User: How can a small helical binder cover exposed nonpolar side chains on a sheet while satisfying the polar loops around them? The target is the ligand-binding domain of an MmyB-like transcription regulator from Actinomycetes.

Target sequence: MQQTIDAMATVPVFVQDGRLDAIATNPLGRALFSEMLADRPPPINAALFTFLDPRARTFYRDWEANARQIVAILRAEAGRSPHDRRLSDLVGELSTRSDLFRTLWGSRDVRAHQTGVKHLHHPVVGDLDLTFEVMALASAPGLQLLVFSAEPGSSSAQGLQLLASWTATPADATTSAREG

Starting 64-residue minibinder: MSDEFRRRWRRADWEEKEDIFIALYFELLDNLRKIQKKNGRLSPEEIRILAKELVEAIKEFLNS

The predicted pose of the binder on its target:
């Protein structure tokens, strides 16, 4: 029997606010969303990535569905926080720079999903079909925990394990040890 | 994050902040354990480390 591979293959995890700014993530989450997080100063925003970064159209295999979901999420947040200037500024930027966002925003489609499946194409490990869950943090209202997972035994689970093995490089391990 | 909660955090005394931090930590542990049960492969040690890291990141965010 092989030594139990310490398959510390983690689930990708994020904390974000209602405007979809990323607050925190784990190493596997950074690897999964490497194109969104690459070469940008914080705050990293999922709506800006989806609508304005051309790599998002390849990354989200169901790009239009994800774009509509993001608009619905932002409209729901606008309803909850009608005077949030950061949100107004975000919507303004998206509307100015994306005709599609402006069209979808005006359509008044206000449906947001808390769970579902993301059909992704990762630039390194290929296609991943991941269940994602969004959990509001009662102890920090306005923040949400996002968790992605794959069906056990699936090719997506193998893809996540492969991705996790590459994030466990000496550099990642050193960083974790220093912070832990 | 709601502006109301951020203001509450900034005005909270030491004990109130510690209570919020503890509640958040255990809420994160609970949520991560639910995911582990579904189809995750997180170990108990990974869950604790992750919850601590997330709480610290949220704390840094609240203080900015």
């Amino acid at each position: 029997m092989q030594q139990t591979i310490d398959a510390m293959a983690t689930v990708p995890v994020f904390v974000q606010d209602g405007r979809l700014d990323a607050i925190a993530t784990n190493p596997l989450g950074r690897a999964l969303f490497s194109e969104m997080l690459a070469d940008r100063p914080p705050p990293i925003n999922a709506a800006l990535f989806t609508f304005l970064d051309p790599r998002a159209r390849t990354f989200y295999r169901d790009w239009e569905a994800n774009a509509r979901q993001i608009v619905a999420i932002l409209r729901a947040e606008a309803g909850r926080s009608p005077h949030d200037r950061r949100l107004s500024d975000l919507v303004g930027e998206l509307s100015t720079r994306s005709d599609l966002f402006r069209t979808l925003w005006g359509s008044r489609d206000v449906r947001a999903h808390q769970t579902g499946v993301k059909h992704l194409h990762h630039p390194v490990v290929g296609d991943l079909d991941l269940t994602f869950e969004v959990m509001a943090l009662a102890s920090a209202p306005g923040l949400q925990l996002l968790v992605f997972s794959a069906e056990p035994g699936s090719s997506s689970a193998q893809g996540l394990q492969l991705l996790a093995s590459w994030t466990a490089t000496p550099a990642d391990a050193t960083t974790s040890a220093r912070e832990g | 994050m709601s502006d109301e909660f951020r203001r509450r955090w900034r005005r909270a005394d030491w004990e109130e902040k510690e209570d919020i931090f503890i509640a958040l930590y255990f809420e994160l542990l609970d949520n991560l354990r639910k995911i582990q049960k579904k189809n995750g492969r997180l170990s108990p040690e990974e869950i604790r480390i992750l919850a601590k890291e997330l709480v610290e990141a949220i704390k840094e965010f609240l203080n900015s």

Expert: It has to fit greasy surface closely without burying unpaired polar groups. Here, the binder's second and third helices lie across the sheet, and its first helix meets a bordering loop. All structures and outcomes here are computed predictions, not measurements. Each variant is made from, and compared with, the best design so far, called the baseline.

User: Rate F5I+E27Q+L54V as a modification to the binder's binding.

Expert: Harmful, most likely, so the baseline stays. Binder Q27 keeps the glutamate's hydrogen bonds to target A138 and S139, and V54 still meets target V13. I5, however, reaches only target A140, where F5 also covers P141. Smaller side chains may cover the surface less well, though no mutation is isolated.

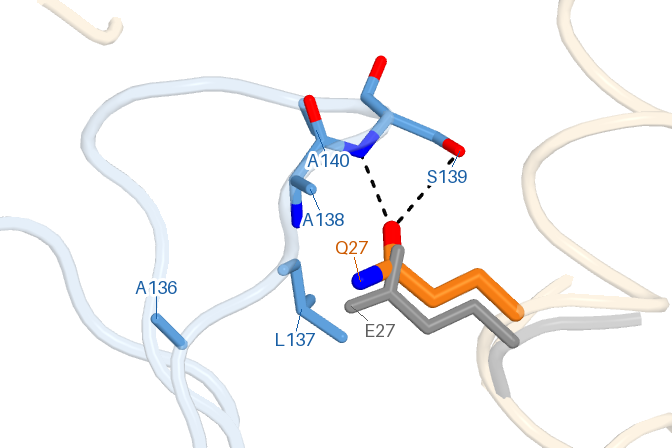
E27Q beside target L137, A138 and S139, with the old side chain gray, the new one orange and target residues blue. These views use one predicted model apiece and draw its polar contacts as dashes; a bond that most other predictions lack is treated as absent in the text.

User: Does I20Q+L28I reduce binding to the target?

Expert: Yes, it is predicted to, and both are dropped. Binder L28, on the second helix, spans target L137 and L145, while I28 reaches only L137. Q20 loses a marginal contact with target S139. Isoleucine branches nearer the backbone than leucine, which may shorten its reach.

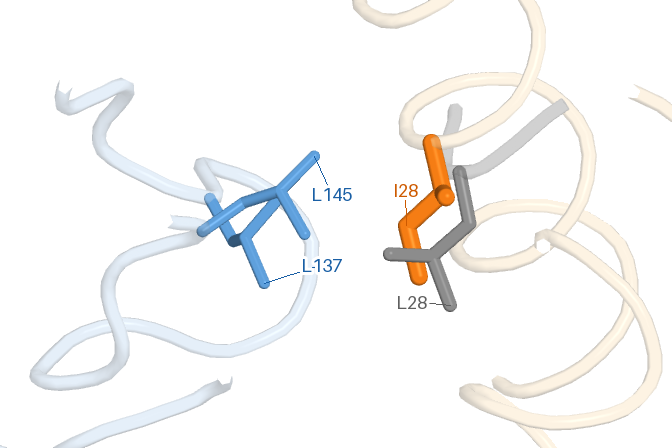
L28I with target L137 and L145.

User: Does M1W+F5Y+S43I+I58Y sacrifice binding strength?

Expert: Yes, predicted strength falls sharply, and the baseline stands. No reliable placement emerges for the binder. In the baseline, its M1 and F5 lie along the target's A140 to L143 stretch, I58 meets target V15 and L143, and S43 is free. Larger aromatics could crowd those sites, but the cause is unresolved.

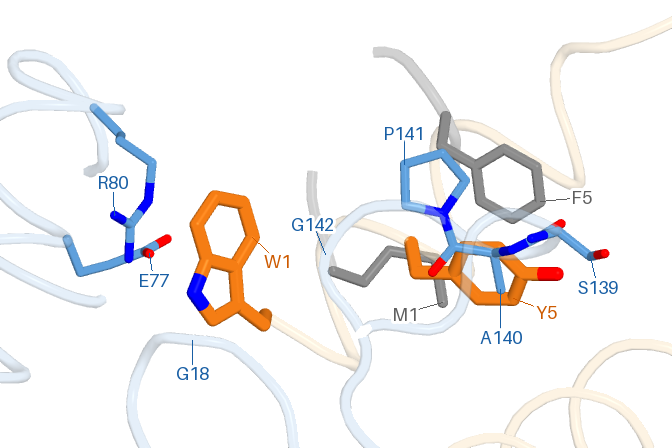
F5Y and M1W, laid onto the earlier design's pose, near target A140, P141 and G142.

User: How would you rate S43T+E46Q?

Expert: Neutral, most likely, and neither is kept. Binder position 43, in a loop, makes no lasting contact either way. At the start of the third helix, E46 rests against target M8, whereas Q46 only grazes target A9, suggesting that this edge contact contributes little.

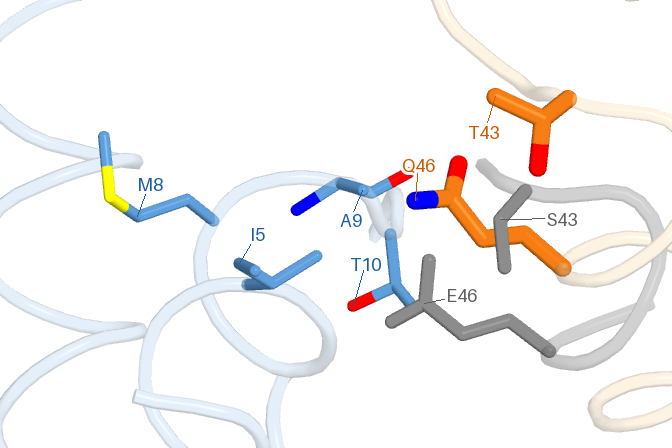
E46Q and S43T near target M8, A9 and T10.

User: Does N31K+E53K reduce binding?

Expert: No, it increases predicted binding, and this variant becomes the baseline. Binder N31 touches target M135, while K31 reaches L145 as well. Lysine's long hydrocarbon stem can cover nonpolar surface while leaving its charge in water. That may explain the gain, although K53, which stays clear of the target, could contribute indirectly.

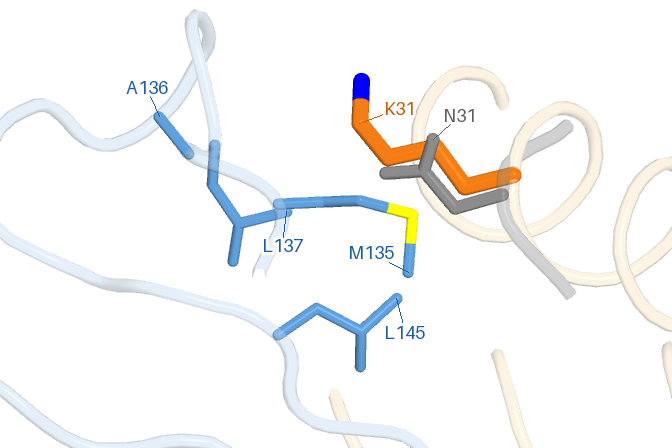
N31K with target M135 and L145.

User: Does D3E+E27D+E46D sacrifice strength?

Expert: Yes, modelled strength drops, so the baseline is unchanged. Binder E3 loses the salt bridge that D3 makes with target R19, and the shorter D46 loses hydrogen bonds to the backbone of target M8 and A9. D27 retains its hydrogen bonds to target A138 and S139, so the cost may lie with those other losses.

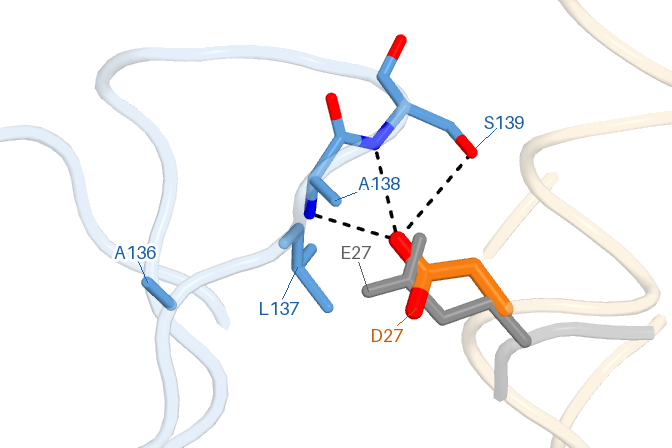
E27D beside target L137, A138 and S139.

User: Rate F5L+L24E+L28F+L54F.

Expert: Very harmful, most likely, and all are discarded. The complex cannot be modelled with confidence. Baseline L28 fits against target L137 and L145, and L54 against V15, so rigid rings may be too bulky there. The variant also shrinks binder F5 and puts a charge where L24 meets target S139, leaving several possible causes.

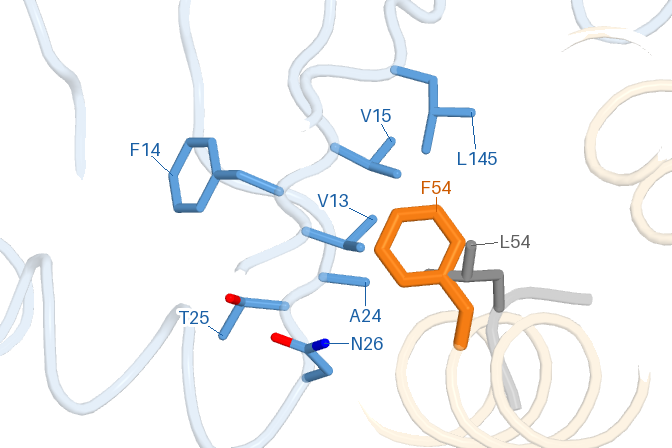
L54F among target V13, V15, A24 and T25.

User: Does F5L+E27L+A57Y reduce binding?

Expert: Yes, predicted binding falls steeply, and the baseline remains. No dependable binding arrangement is found. Leucine cannot supply the side-chain hydrogen bonds that binder E27 makes to target A138 and S139. Tyrosine may also not fit where binder A57 faces target A24, and F5 again loses its ring.

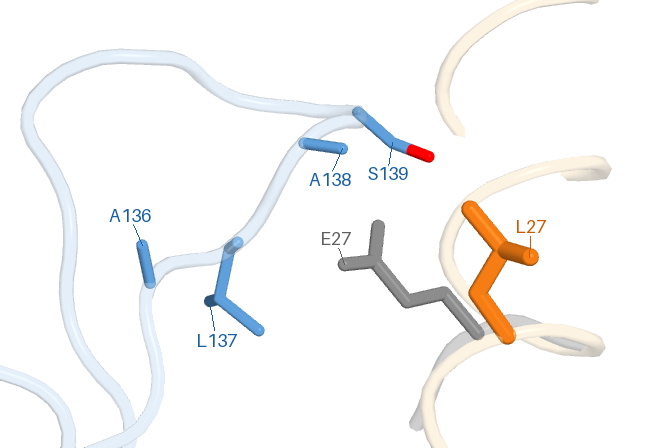
E27L, laid onto the earlier design's pose, beside target L137, A138 and S139.

User: Does D3E+K31L+K38R sacrifice strength?

Expert: No, predicted strength is preserved, but without a gain nothing carries forward. Binder L31 covers target M135 and L145 as lysine does, suggesting that the hydrocarbon matters more than the charge. R38 maintains the salt bridge to target E133, while E3 again loses the one to target R19.

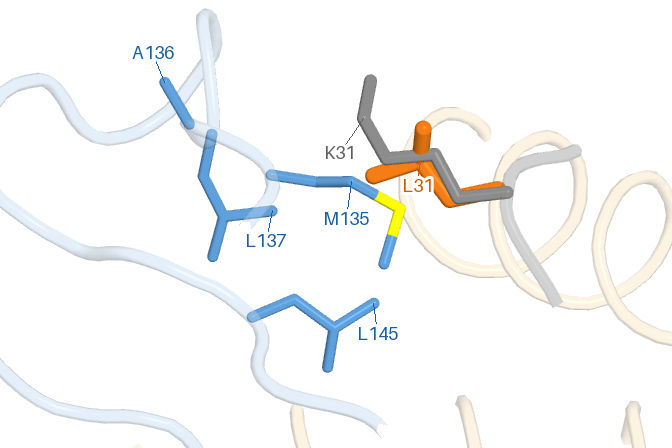
K31L with target M135 and L145.

User: How does L32F+L42Q+F61A rate?

Expert: Harmful, most likely, so the baseline holds. Binder F32 nestles against target M8, V13 and L145, making more contact than leucine does. But Q42 gives up the loop's contact with target V11, and A61, though still beside target I23, offers far less surface than phenylalanine. Those losses plausibly outweigh any gain.

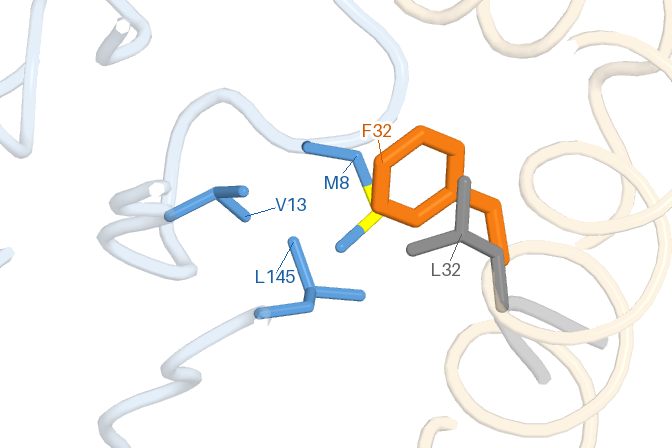
L32F with target M8, V13 and L145.

User: Does K38L+R41E+L42T+I58T reduce binding?

Expert: Yes, it is expected to, and none is retained. Binder L38 forfeits the salt bridge to target E133. T42 trades nonpolar contact with target V11 for a hydrogen bond to T10, and T58 only brushes target V15 and L143, which isoleucine covers. Position 41 stays unengaged. Lost charge pairing and thinner packing could both contribute.

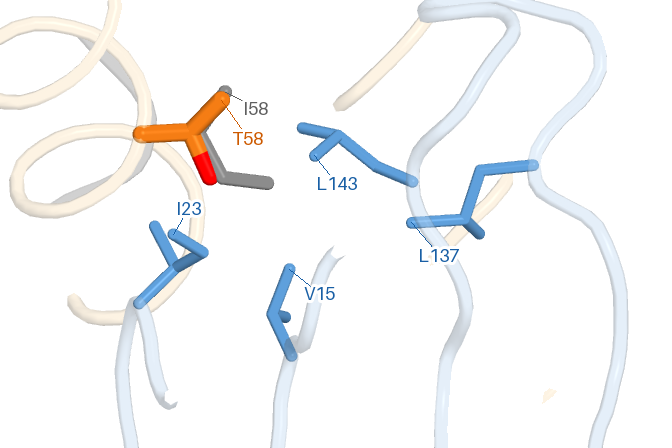
I58T with target V15, I23 and L143.

User: Does E27D+L50I+K53Q+F61W sacrifice strength?

Expert: No, predicted strength improves, making this the new baseline. On the binder's third helix, W61 extends from target I23 to L143, and Q53 gains contact with target P27. I50 keeps target V13 but releases N26. D27 preserves the loop hydrogen bonds. Since E27D also appears in a losing variant, the third-helix mutations are the likelier source of improvement.

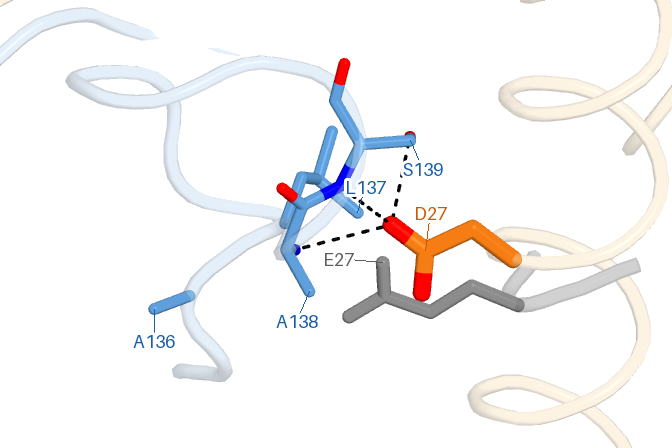
E27D with target A136, L137, A138 and S139.

User: Rate D3E+R41L+P44D.

Expert: Beneficial, most likely, and all are carried forward. In the outgoing baseline, binder D3 pairs with target R19 and R86 but sits near the like-charged target D84. E3 keeps the salt bridges without that repulsion, a benefit it does not show in earlier variants. L41 gives up arginine's bonds to target S149, A150 and E151 for glancing contacts, and position 44 remains free. The contacts only partly explain the gain.

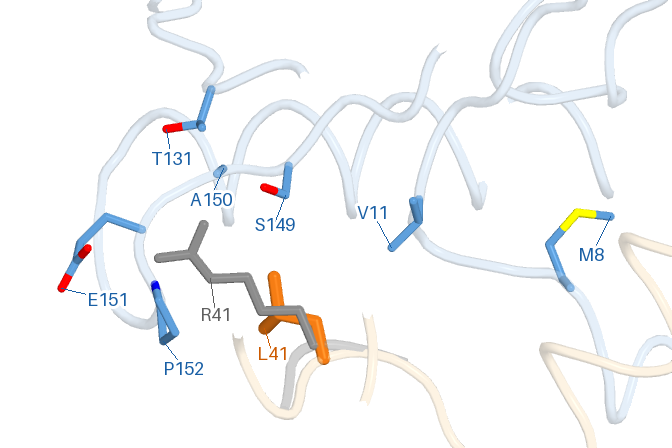
R41L near target V11, S149, A150, E151 and P152.

User: Does M1Q+S2V+L28V+L41S reduce binding?

Expert: Yes, modelled binding weakens, and the baseline is kept. Binder V2 touches target L143 but lacks the hydroxyl of S2, and the hydrogen bonds to target D17 and R19 disappear. V28 loses target L145 and scarcely reaches L137, echoing L28I. Q1 loosens contact with target G142, while position 41 remains marginal.

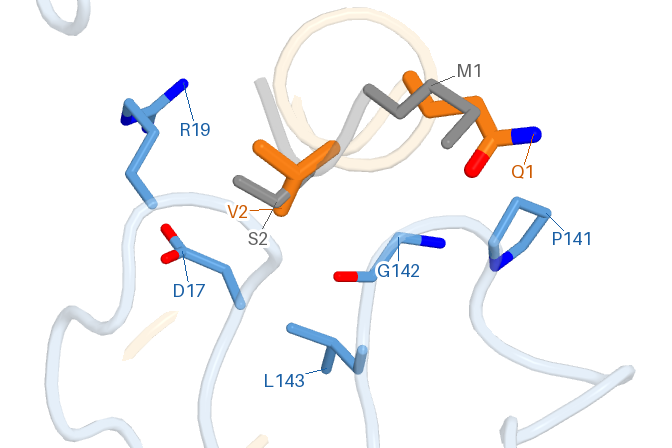
S2V and M1Q near target D17, R19, G142 and L143.

User: Does S2N+L41E+L54K sacrifice strength?

Expert: Yes, the predicted loss is large, and the variant is rejected. It yields no trustworthy complex. Baseline L54 sits among target V13, V15, A24 and T25, where burying a lysine charge would probably be costly. Replacing binder S2 may also disturb bonds to target D17 and R19, and E41 adds a charge at the rim.

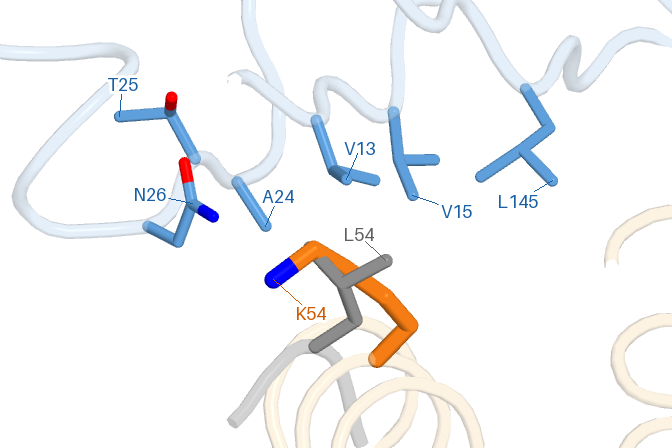
L54K among target V13, V15, A24 and T25.

User: Which design is best overall?

Expert: The one carrying D3E+E27D+N31K+R41L+P44D+L50I+E53Q+F61W relative to the start. Its predicted binding is far better, and its interface is modelled with confidence.

Final sequence: MSEEFRRRWRRADWEEKEDIFIALYFDLLDKLRKIQKKNGLLSDEEIRIIAKQLVEAIKEWLNS

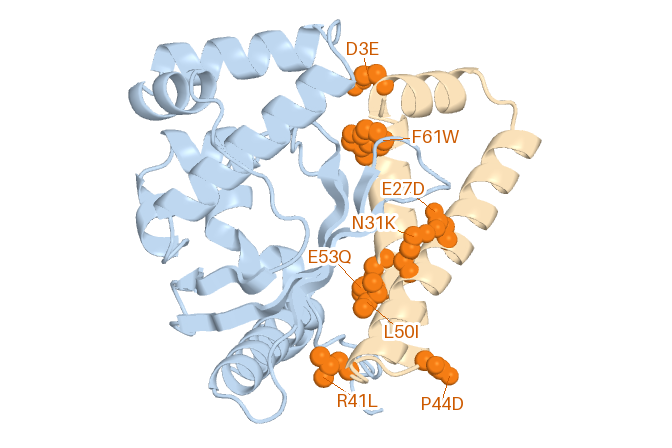
The final complex, with the target pale blue, the binder pale orange and side chains that differ from the start as orange spheres.

User: What does this target want from a binder?

Expert: The predictions favor a closely fitted nonpolar center, although the mutations come in groups, so individual roles are inferred. On the binder's second helix, L28 covers target L137 and L145, with I35 and a long side chain at 31 over M135. On the third, L54 and I58 cover the target's V13 and V15 patch, small A57 faces A24, and W61 spans I23 and L143. Binder F5 and L42 add nonpolar contact at target P141 and V11.

Around that center, the predictions favor matched polar groups. Binder position 27 suits an acidic side chain that accepts hydrogen bonds from the target's A138 and S139 loop, and position 38 a positive charge for target E133. Binder S2 bonds to target D17 and R19, and E3 pairs with R19 and R86.

They argue against shortening or enlarging binder L28 and L54, putting charge or polarity at 54 and 58, crowding 57 or 58 with aromatics, and replacing the polar groups at 2, 27 and 38 with hydrocarbon.